# Reshaping a nanobody against a Dickeya zeae immunity protein

The surface this nanobody covers is a patchwork of helices and loops, where aromatic and aliphatic side chains lie alongside several acidic ones. It belongs to the target, a contact-dependent growth inhibition system immunity protein from Dickeya zeae. All structures here are computed rather than measured, so read every effect on binding as a prediction.

Target sequence: MTTFRQLVGNFYKSKEAEQNSSLDMWFESVLDVPIDSLALKDLCRAIRQKVYVNQLIPRALSVLTEDPLAGEYYDGELVAALSTLDNDDLASSKEAFIKIKNIIDSIDVTELNEKMRIDITKIKLMIP

Starting nanobody: EVQLVESGGGLVQAGGSLRLSCVASGITSLSFIMAWYRQPPGNERDWVATIIGSRTYYADSVKGRFTVSRDNAKNTLYLQMNSLEPEDTATYYCWDHSRKIWGQGTLVTVSS

Residues are numbered sequentially along each chain, without an antibody numbering scheme. At the outset, the binder's CDR1 loop reaches target Leu23, Phe27 and Val51, CDR2 meets target Phe11, Tyr12, Asp24 and Glu28, and CDR3 lies against target Val8 and Tyr52. Each mutant is made from, and compared with, the best design so far, called the parent.

## Mutant 1: F32P

Would the F32P mutant be expected to bind the target better or worse than the parent?

Result: Worse, by prediction. In CDR1, binder Phe32 rests on a hydrophobic patch formed by target Leu23, Phe27 and Val51. With proline, the complex cannot be modelled reliably. Proline removes the aromatic ring and restricts the backbone, and either change could be responsible. Phe32 stays.

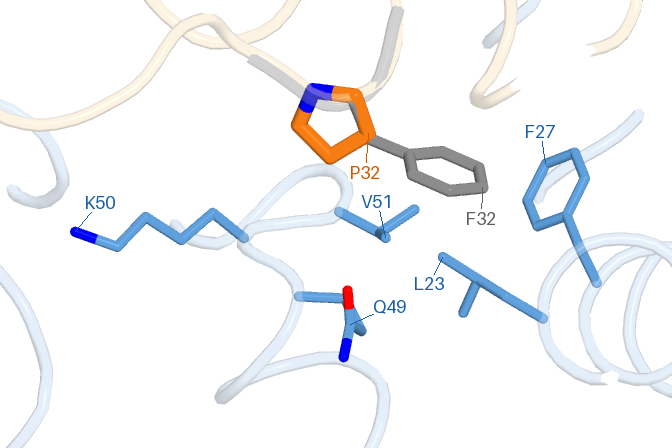
F32P laid onto the parent's pose near target Leu23, Phe27 and Val51, with the old side chain gray, the new one orange and target residues blue. The close-ups each come from a single predicted structure, whose polar contacts are dashed; the text follows the consensus of the predictions, so the two can differ.

## Mutant 2: S98Q

Is the interaction with the target likely to be reinforced by S98Q?

Result: Yes, it is predicted to be reinforced. Binder Ser98, in CDR3, lies against target Tyr52. Glutamine keeps that contact and adds a hydrogen bond to the backbone of target Lys50, so its longer reach probably helps. Elsewhere, binder Ile33 gains contact with target Val8, and binder Arg55 and Tyr57 with target Ala17, while binder His97 loses its hydrogen bond to target Tyr52. This mutant becomes the parent.

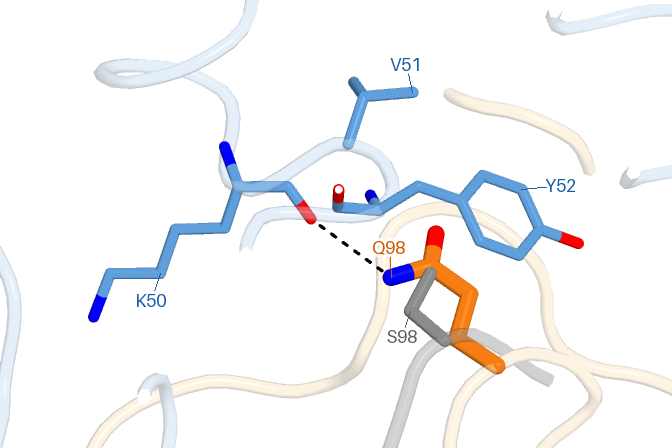
S98Q beside target Lys50, Val51 and Tyr52.

## Mutant 3: F32I

Does F32I make the modelled binder–target association less stable?

Result: Yes, it is predicted to become far less stable. The ring of binder Phe32 touches target Leu23, Phe27, Gln49 and Val51, whereas the isoleucine mutant finds no dependable placement. Hydrophobicity alone seems insufficient: a shorter, branched side chain may not cover the patch as a flat ring does. The parent stands.

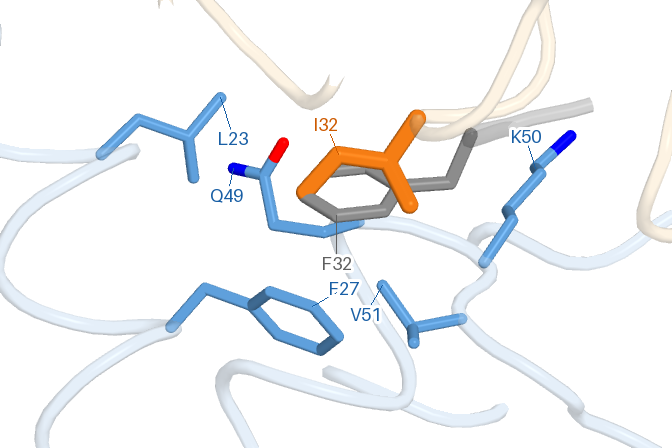
F32I with target Leu23, Phe27, Gln49 and Val51.

## Mutant 4: F32W and Q98W

What is the predicted binding outcome of F32W together with Q98W?

Result: A large reduction. The binder replaces both Phe32, on the hydrophobic patch, and Gln98, which bonds to the target backbone, and no convincing bound arrangement emerges. Tryptophan may be too bulky at either site, but the pair does not separate their effects. Neither is kept.

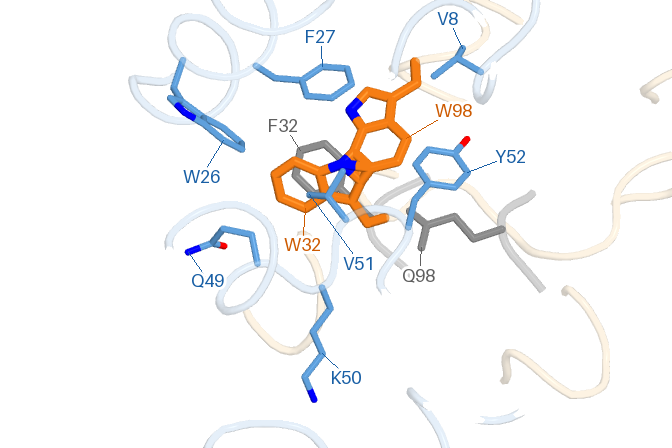
F32W and Q98W among target Phe27, Lys50, Val51 and Tyr52.

## Mutant 5: S29D and Q98E

Would a mutant carrying S29D and Q98E bind better or worse than the parent?

Result: Far worse, as computed. Binder Ser29, in CDR1, only grazes target Lys50, whose backbone bonds to binder Gln98. Acids near a lysine might look attractive, yet this mutant's position on the target is uncertain. Glutamate lacks glutamine's hydrogen-bond donor, and charges are costly to strip of water, so either mutation could be at fault. Both are dropped.

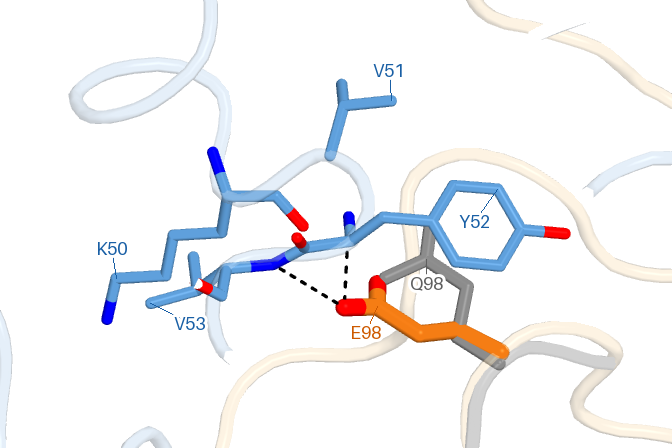
Q98E near target Lys50, Val51, Tyr52 and Val53.

## Mutant 6: Y57F

Is Y57F likely to reinforce the interaction?

Result: No, predicted binding is left about as it is. In CDR2, binder Tyr57 touches target Tyr12 and Ala17, while phenylalanine touches target Tyr12 and Lys13. Binder Trp47 also gains contact with target Phe11, and binder Arg55 a hydrogen bond to target Tyr12. The hydroxyl of binder Tyr57 appears dispensable, but removing it brings no advantage, and tyrosine remains.

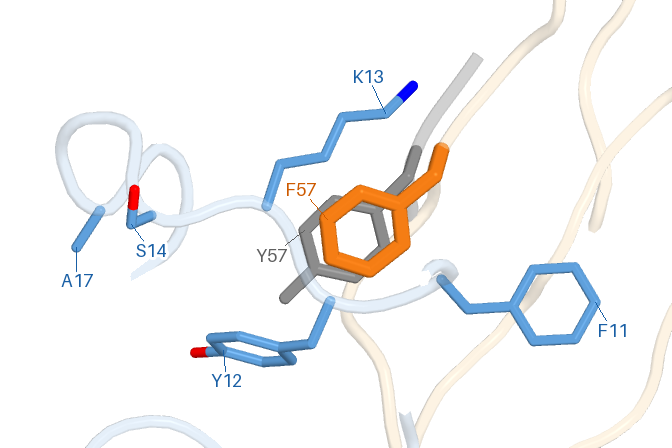
Y57F alongside target Tyr12, Lys13 and Ala17.

## Mutant 7: S29E and I52P

Do S29E and I52P make the association less stable?

Result: Yes, the computed association is much less stable. Binder Ser29 is peripheral, but Ile52 in CDR2 sits against target Tyr12 and Phe27. The mutant yields no trustworthy complex. Proline could distort CDR2 and spoil that packing, although the added acid may also contribute. The parent is unchanged.

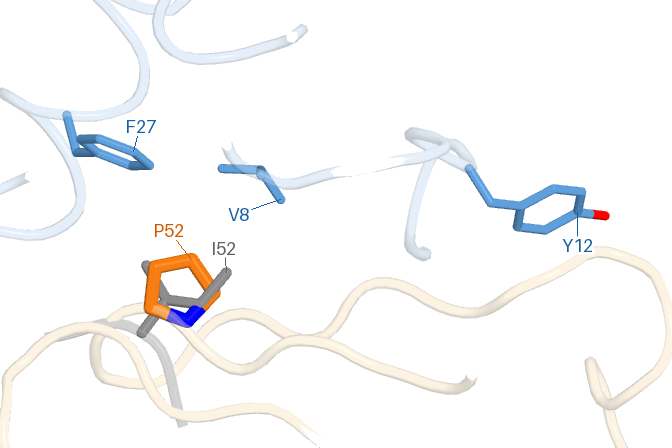
I52P with target Val8, Tyr12 and Phe27.

## Mutant 8: H97W

What is the binding outcome of H97W?

Result: A large predicted reduction. Binder His97, in CDR3, hydrogen-bonds to the backbone of target Val8 and leans on target Phe11. No reliable binding geometry is found with tryptophan. Its larger ring system probably cannot fit while offering the same hydrogen bond. Histidine is retained.

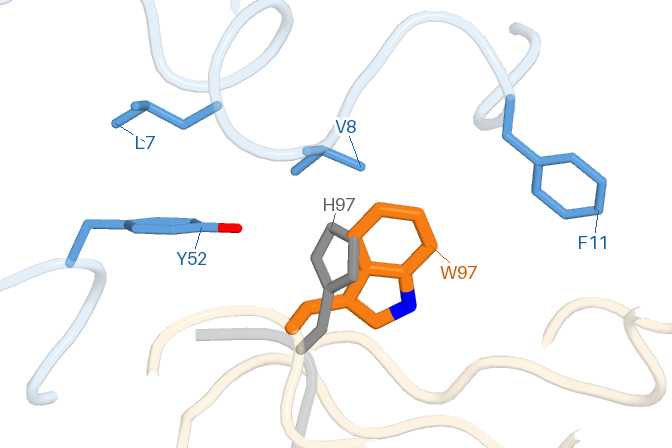
H97W beside target Val8, Phe11 and Tyr52.

## Mutant 9: I33T

Would the I33T mutant bind better or worse than the parent?

Result: Neither; predicted binding is about the same. Binder Ile33, in CDR1, makes nonpolar contact with target Val8 and Tyr52. Threonine instead hydrogen-bonds to that tyrosine, as does binder His97, while binder Ser54 loses a hydrogen bond to target Ser21. The gains and losses plausibly cancel, and Ile33 stays.

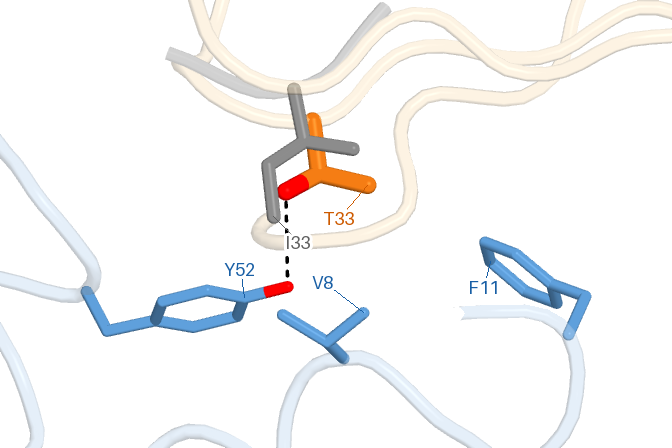
I33T near target Val8, Phe11 and Tyr52.

## Mutant 10: T56I

Is the interaction likely to be reinforced by T56I?

Result: Yes, stronger binding is expected. Binder Thr56, in CDR2, only brushes target Glu16 and Ala17, and isoleucine makes no lasting contact with the target. The contacts do not explain this gain. T56I joins S98Q in the parent.

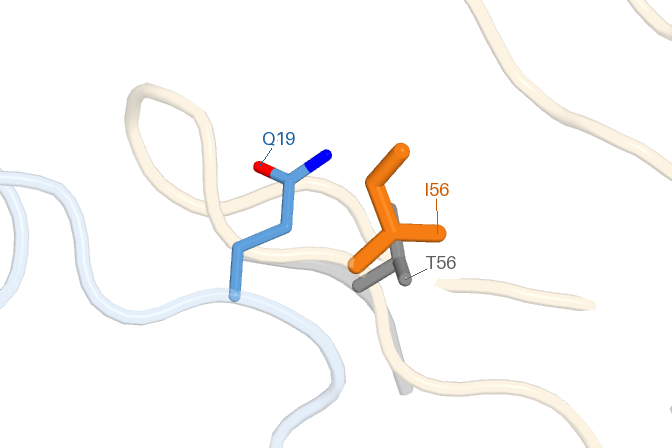
T56I with target Gln19.

## Mutant 11: I27K and I52M

Do I27K and I52M destabilize the association?

Result: No, the modelled association becomes more stable. In CDR1, binder Ile27 touches target Asp88, whereas lysine merely skims target Asp86, and binder Thr28 moves its hydrogen bond from target Asp86 to Asp88. In CDR2, methionine keeps the contact of binder Ile52 with target Phe27 and exchanges target Tyr12 for Phe11. Binder framework residue Tyr37 picks up target Tyr12.

A flexible methionine may fit well between aromatic rings, and lysine may suit its acidic surroundings, but neither can be credited alone. Both are carried forward.

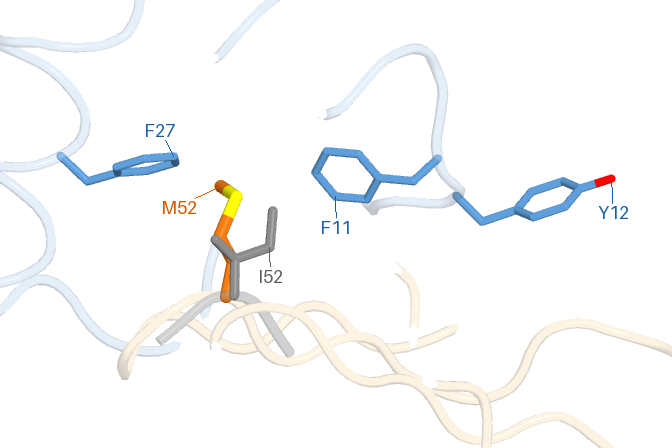
I52M among target Phe11, Tyr12 and Phe27.

## Mutant 12: H97F

What does H97F do to predicted binding?

Result: It reduces it sharply. In this parent, binder His97 touches target Val8 and hydrogen-bonds to its backbone. The mutant cannot be placed on the target with confidence. Phenylalanine offers a ring without nitrogen, so the missing hydrogen bond is a likely cause. The mutation is discarded.

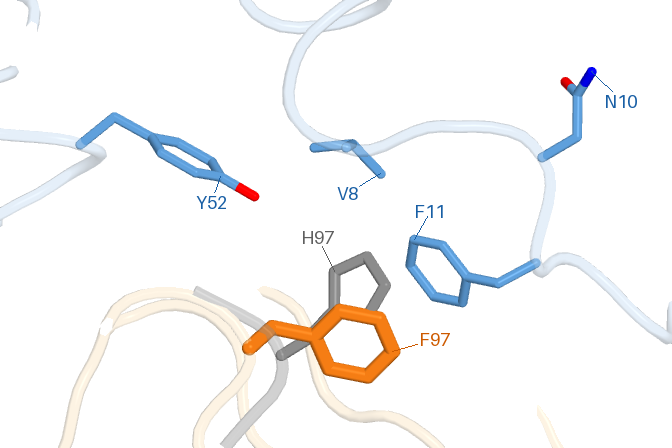
H97F near target Val8, Asn10, Phe11 and Tyr52.

## Mutant 13: G53L

Would the G53L mutant bind better or worse than the parent?

Result: Better, by prediction. Binder Gly53, in CDR2, scarcely reaches target Leu23 and Asp24. Leucine settles against target Leu23 and Phe27, probably covering hydrophobic surface that glycine cannot. Binder Phe32 gives up target Leu23 and Gln49 for target Tyr52, and binder Gln98 gains a hydrogen bond to that tyrosine's backbone. This is the new parent.

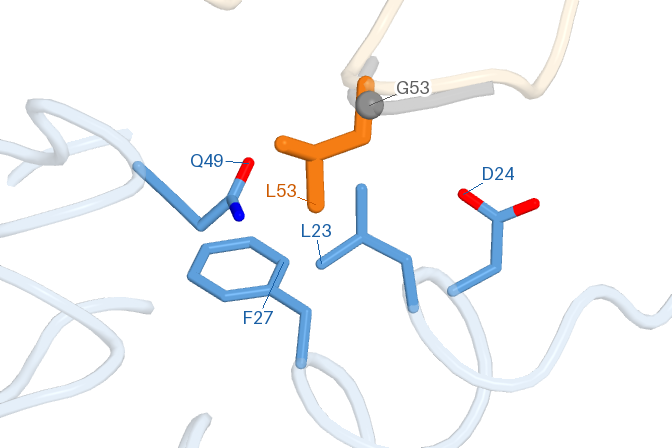
G53L beside target Leu23, Asp24 and Phe27.

## Mutant 14: R55I

Is R55I likely to strengthen the interaction?

Result: No, it is predicted to undermine it. Binder Arg55, in CDR2, lies along target Asp24 and Glu28 and forms a salt bridge with the latter. Isoleucine still touches target Asp24, and its backbone hydrogen-bonds to that residue, but the salt bridge is gone. This acidic patch appears to prefer a positive partner, and Arg55 stays.

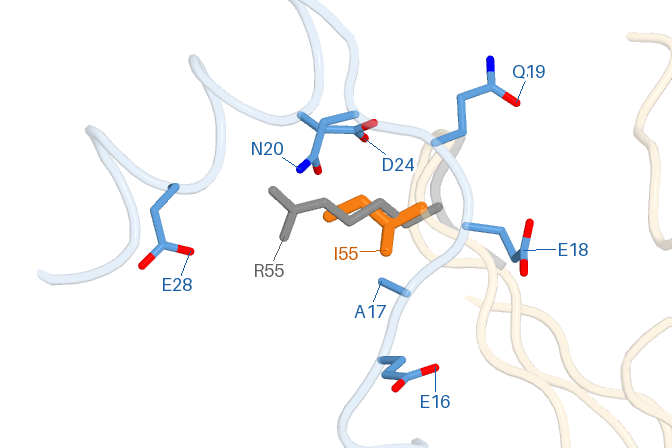
R55I with target Glu16, Asp24 and Glu28.

## Mutant 15: H97F

With Leu53 now in the binder, does H97F make the association less stable?

Result: Yes, computed stability falls steeply. This time the mutant's contacts can be read: phenylalanine preserves the packing against target Phe11 but loses the hydrogen bond to the backbone of target Val8. Binder Tyr37 also parts from target Tyr12, and binder Trp47 from target Lys13 and Ser14. A regained bond from binder Gln98 to the backbone of target Lys50 apparently cannot compensate. The parent keeps His97.

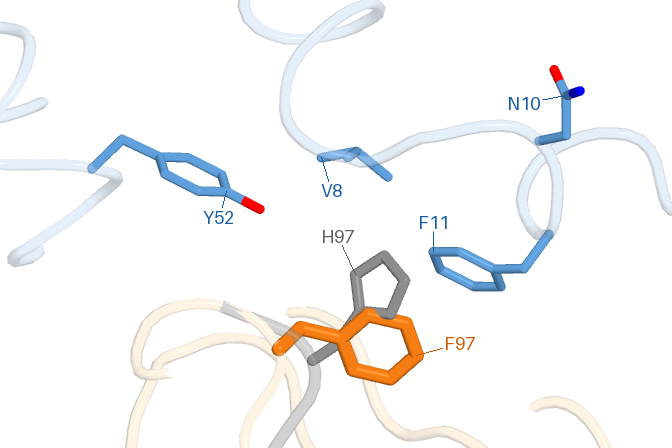
H97F alongside target Val8, Asn10, Phe11 and Tyr52.

## Mutant 16: T28R

What is the expected binding outcome of T28R?

Result: No meaningful shift. Binder Thr28, in CDR1, touches and hydrogen-bonds to target Asp88. Arginine keeps the contact and substitutes a salt bridge. The cost of ordering and desolvating a long, charged side chain may offset the attraction. Thr28 remains.

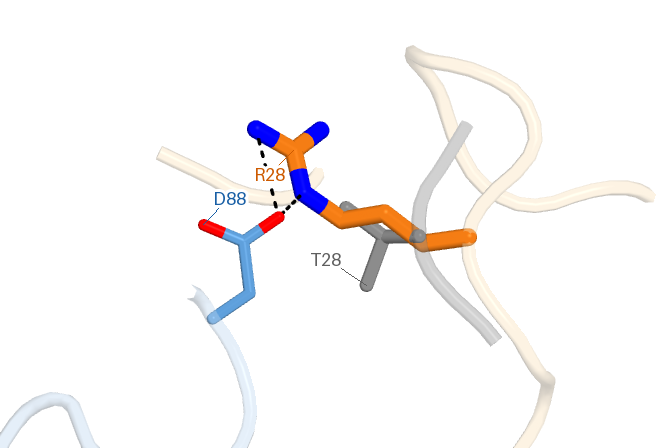
T28R next to target Asp88.

## Mutant 17: I56D

Would the I56D mutant bind better or worse than the parent?

Result: Far worse, as modelled. Binder Ile56 has only a glancing contact with target Glu16. Aspartate forms a salt bridge with target Lys15, but binder Met52, Arg55 and Tyr57 lose their packing against target Phe27, Glu28 and Phe11, respectively. The new charge may draw CDR2 away from more valuable contacts. Ile56 is kept.

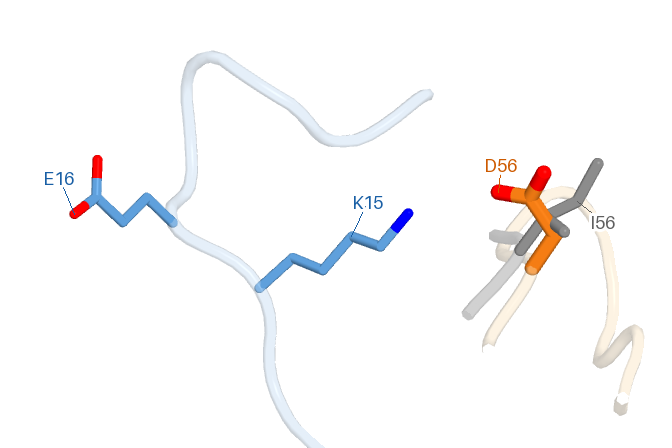
I56D beside target Lys15 and Glu16.

## The design with I27K, I52M, G53L, T56I and S98Q

The best design overall is mutant 13, which carries these five mutations and is predicted to bind far better than the starting nanobody. Its interface is modelled with confidence.

Final nanobody: EVQLVESGGGLVQAGGSLRLSCVASGKTSLSFIMAWYRQPPGNERDWVATIMLSRIYYADSVKGRFTVSRDNAKNTLYLQMNSLEPEDTATYYCWDHQRKIWGQGTLVTVSS

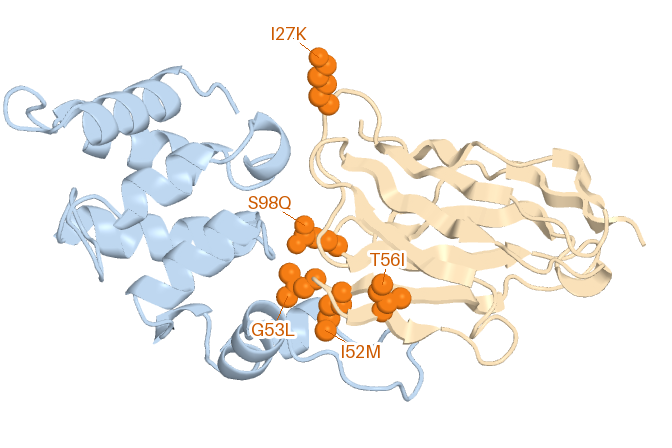
The whole final complex, with the target pale blue, the binder pale orange and the side chains that differ from the start as orange spheres.

## What this target wants from a binder

The predictions favor hydrophobic cover around target Phe27, supplied by an aromatic Phe32 and the aliphatic Met52 and Leu53 of the binder. Binder Tyr57, where phenylalanine serves about equally, joins framework Tyr37 and Trp47 in covering the target loop from Phe11 to Ser14.

Around this packing, they favor well-placed polar groups. The binder's compact His97 bonds to the backbone of target Val8, and its neutral Gln98 reaches the backbone of target Tyr52. Binder Ser54 hydrogen-bonds to target Ser21 and Asp24, while positive Arg55 pairs with target Glu28. There is more latitude at binder position 28, which accepts threonine or arginine, and position 33, which accepts isoleucine or threonine. Isoleucine is preferred at binder position 56, for reasons the contacts leave open.

The predictions argue against proline or isoleucine at binder position 32, larger aromatics at 97, trading the charge at 55 for isoleucine, and aspartate at 56. The pairs F32W with Q98W, S29D with Q98E, and S29E with I52P also fare badly, though their members are not tested separately. A new salt bridge alone does not ensure better predicted binding, so weigh it against the packing and hydrogen bonds it displaces.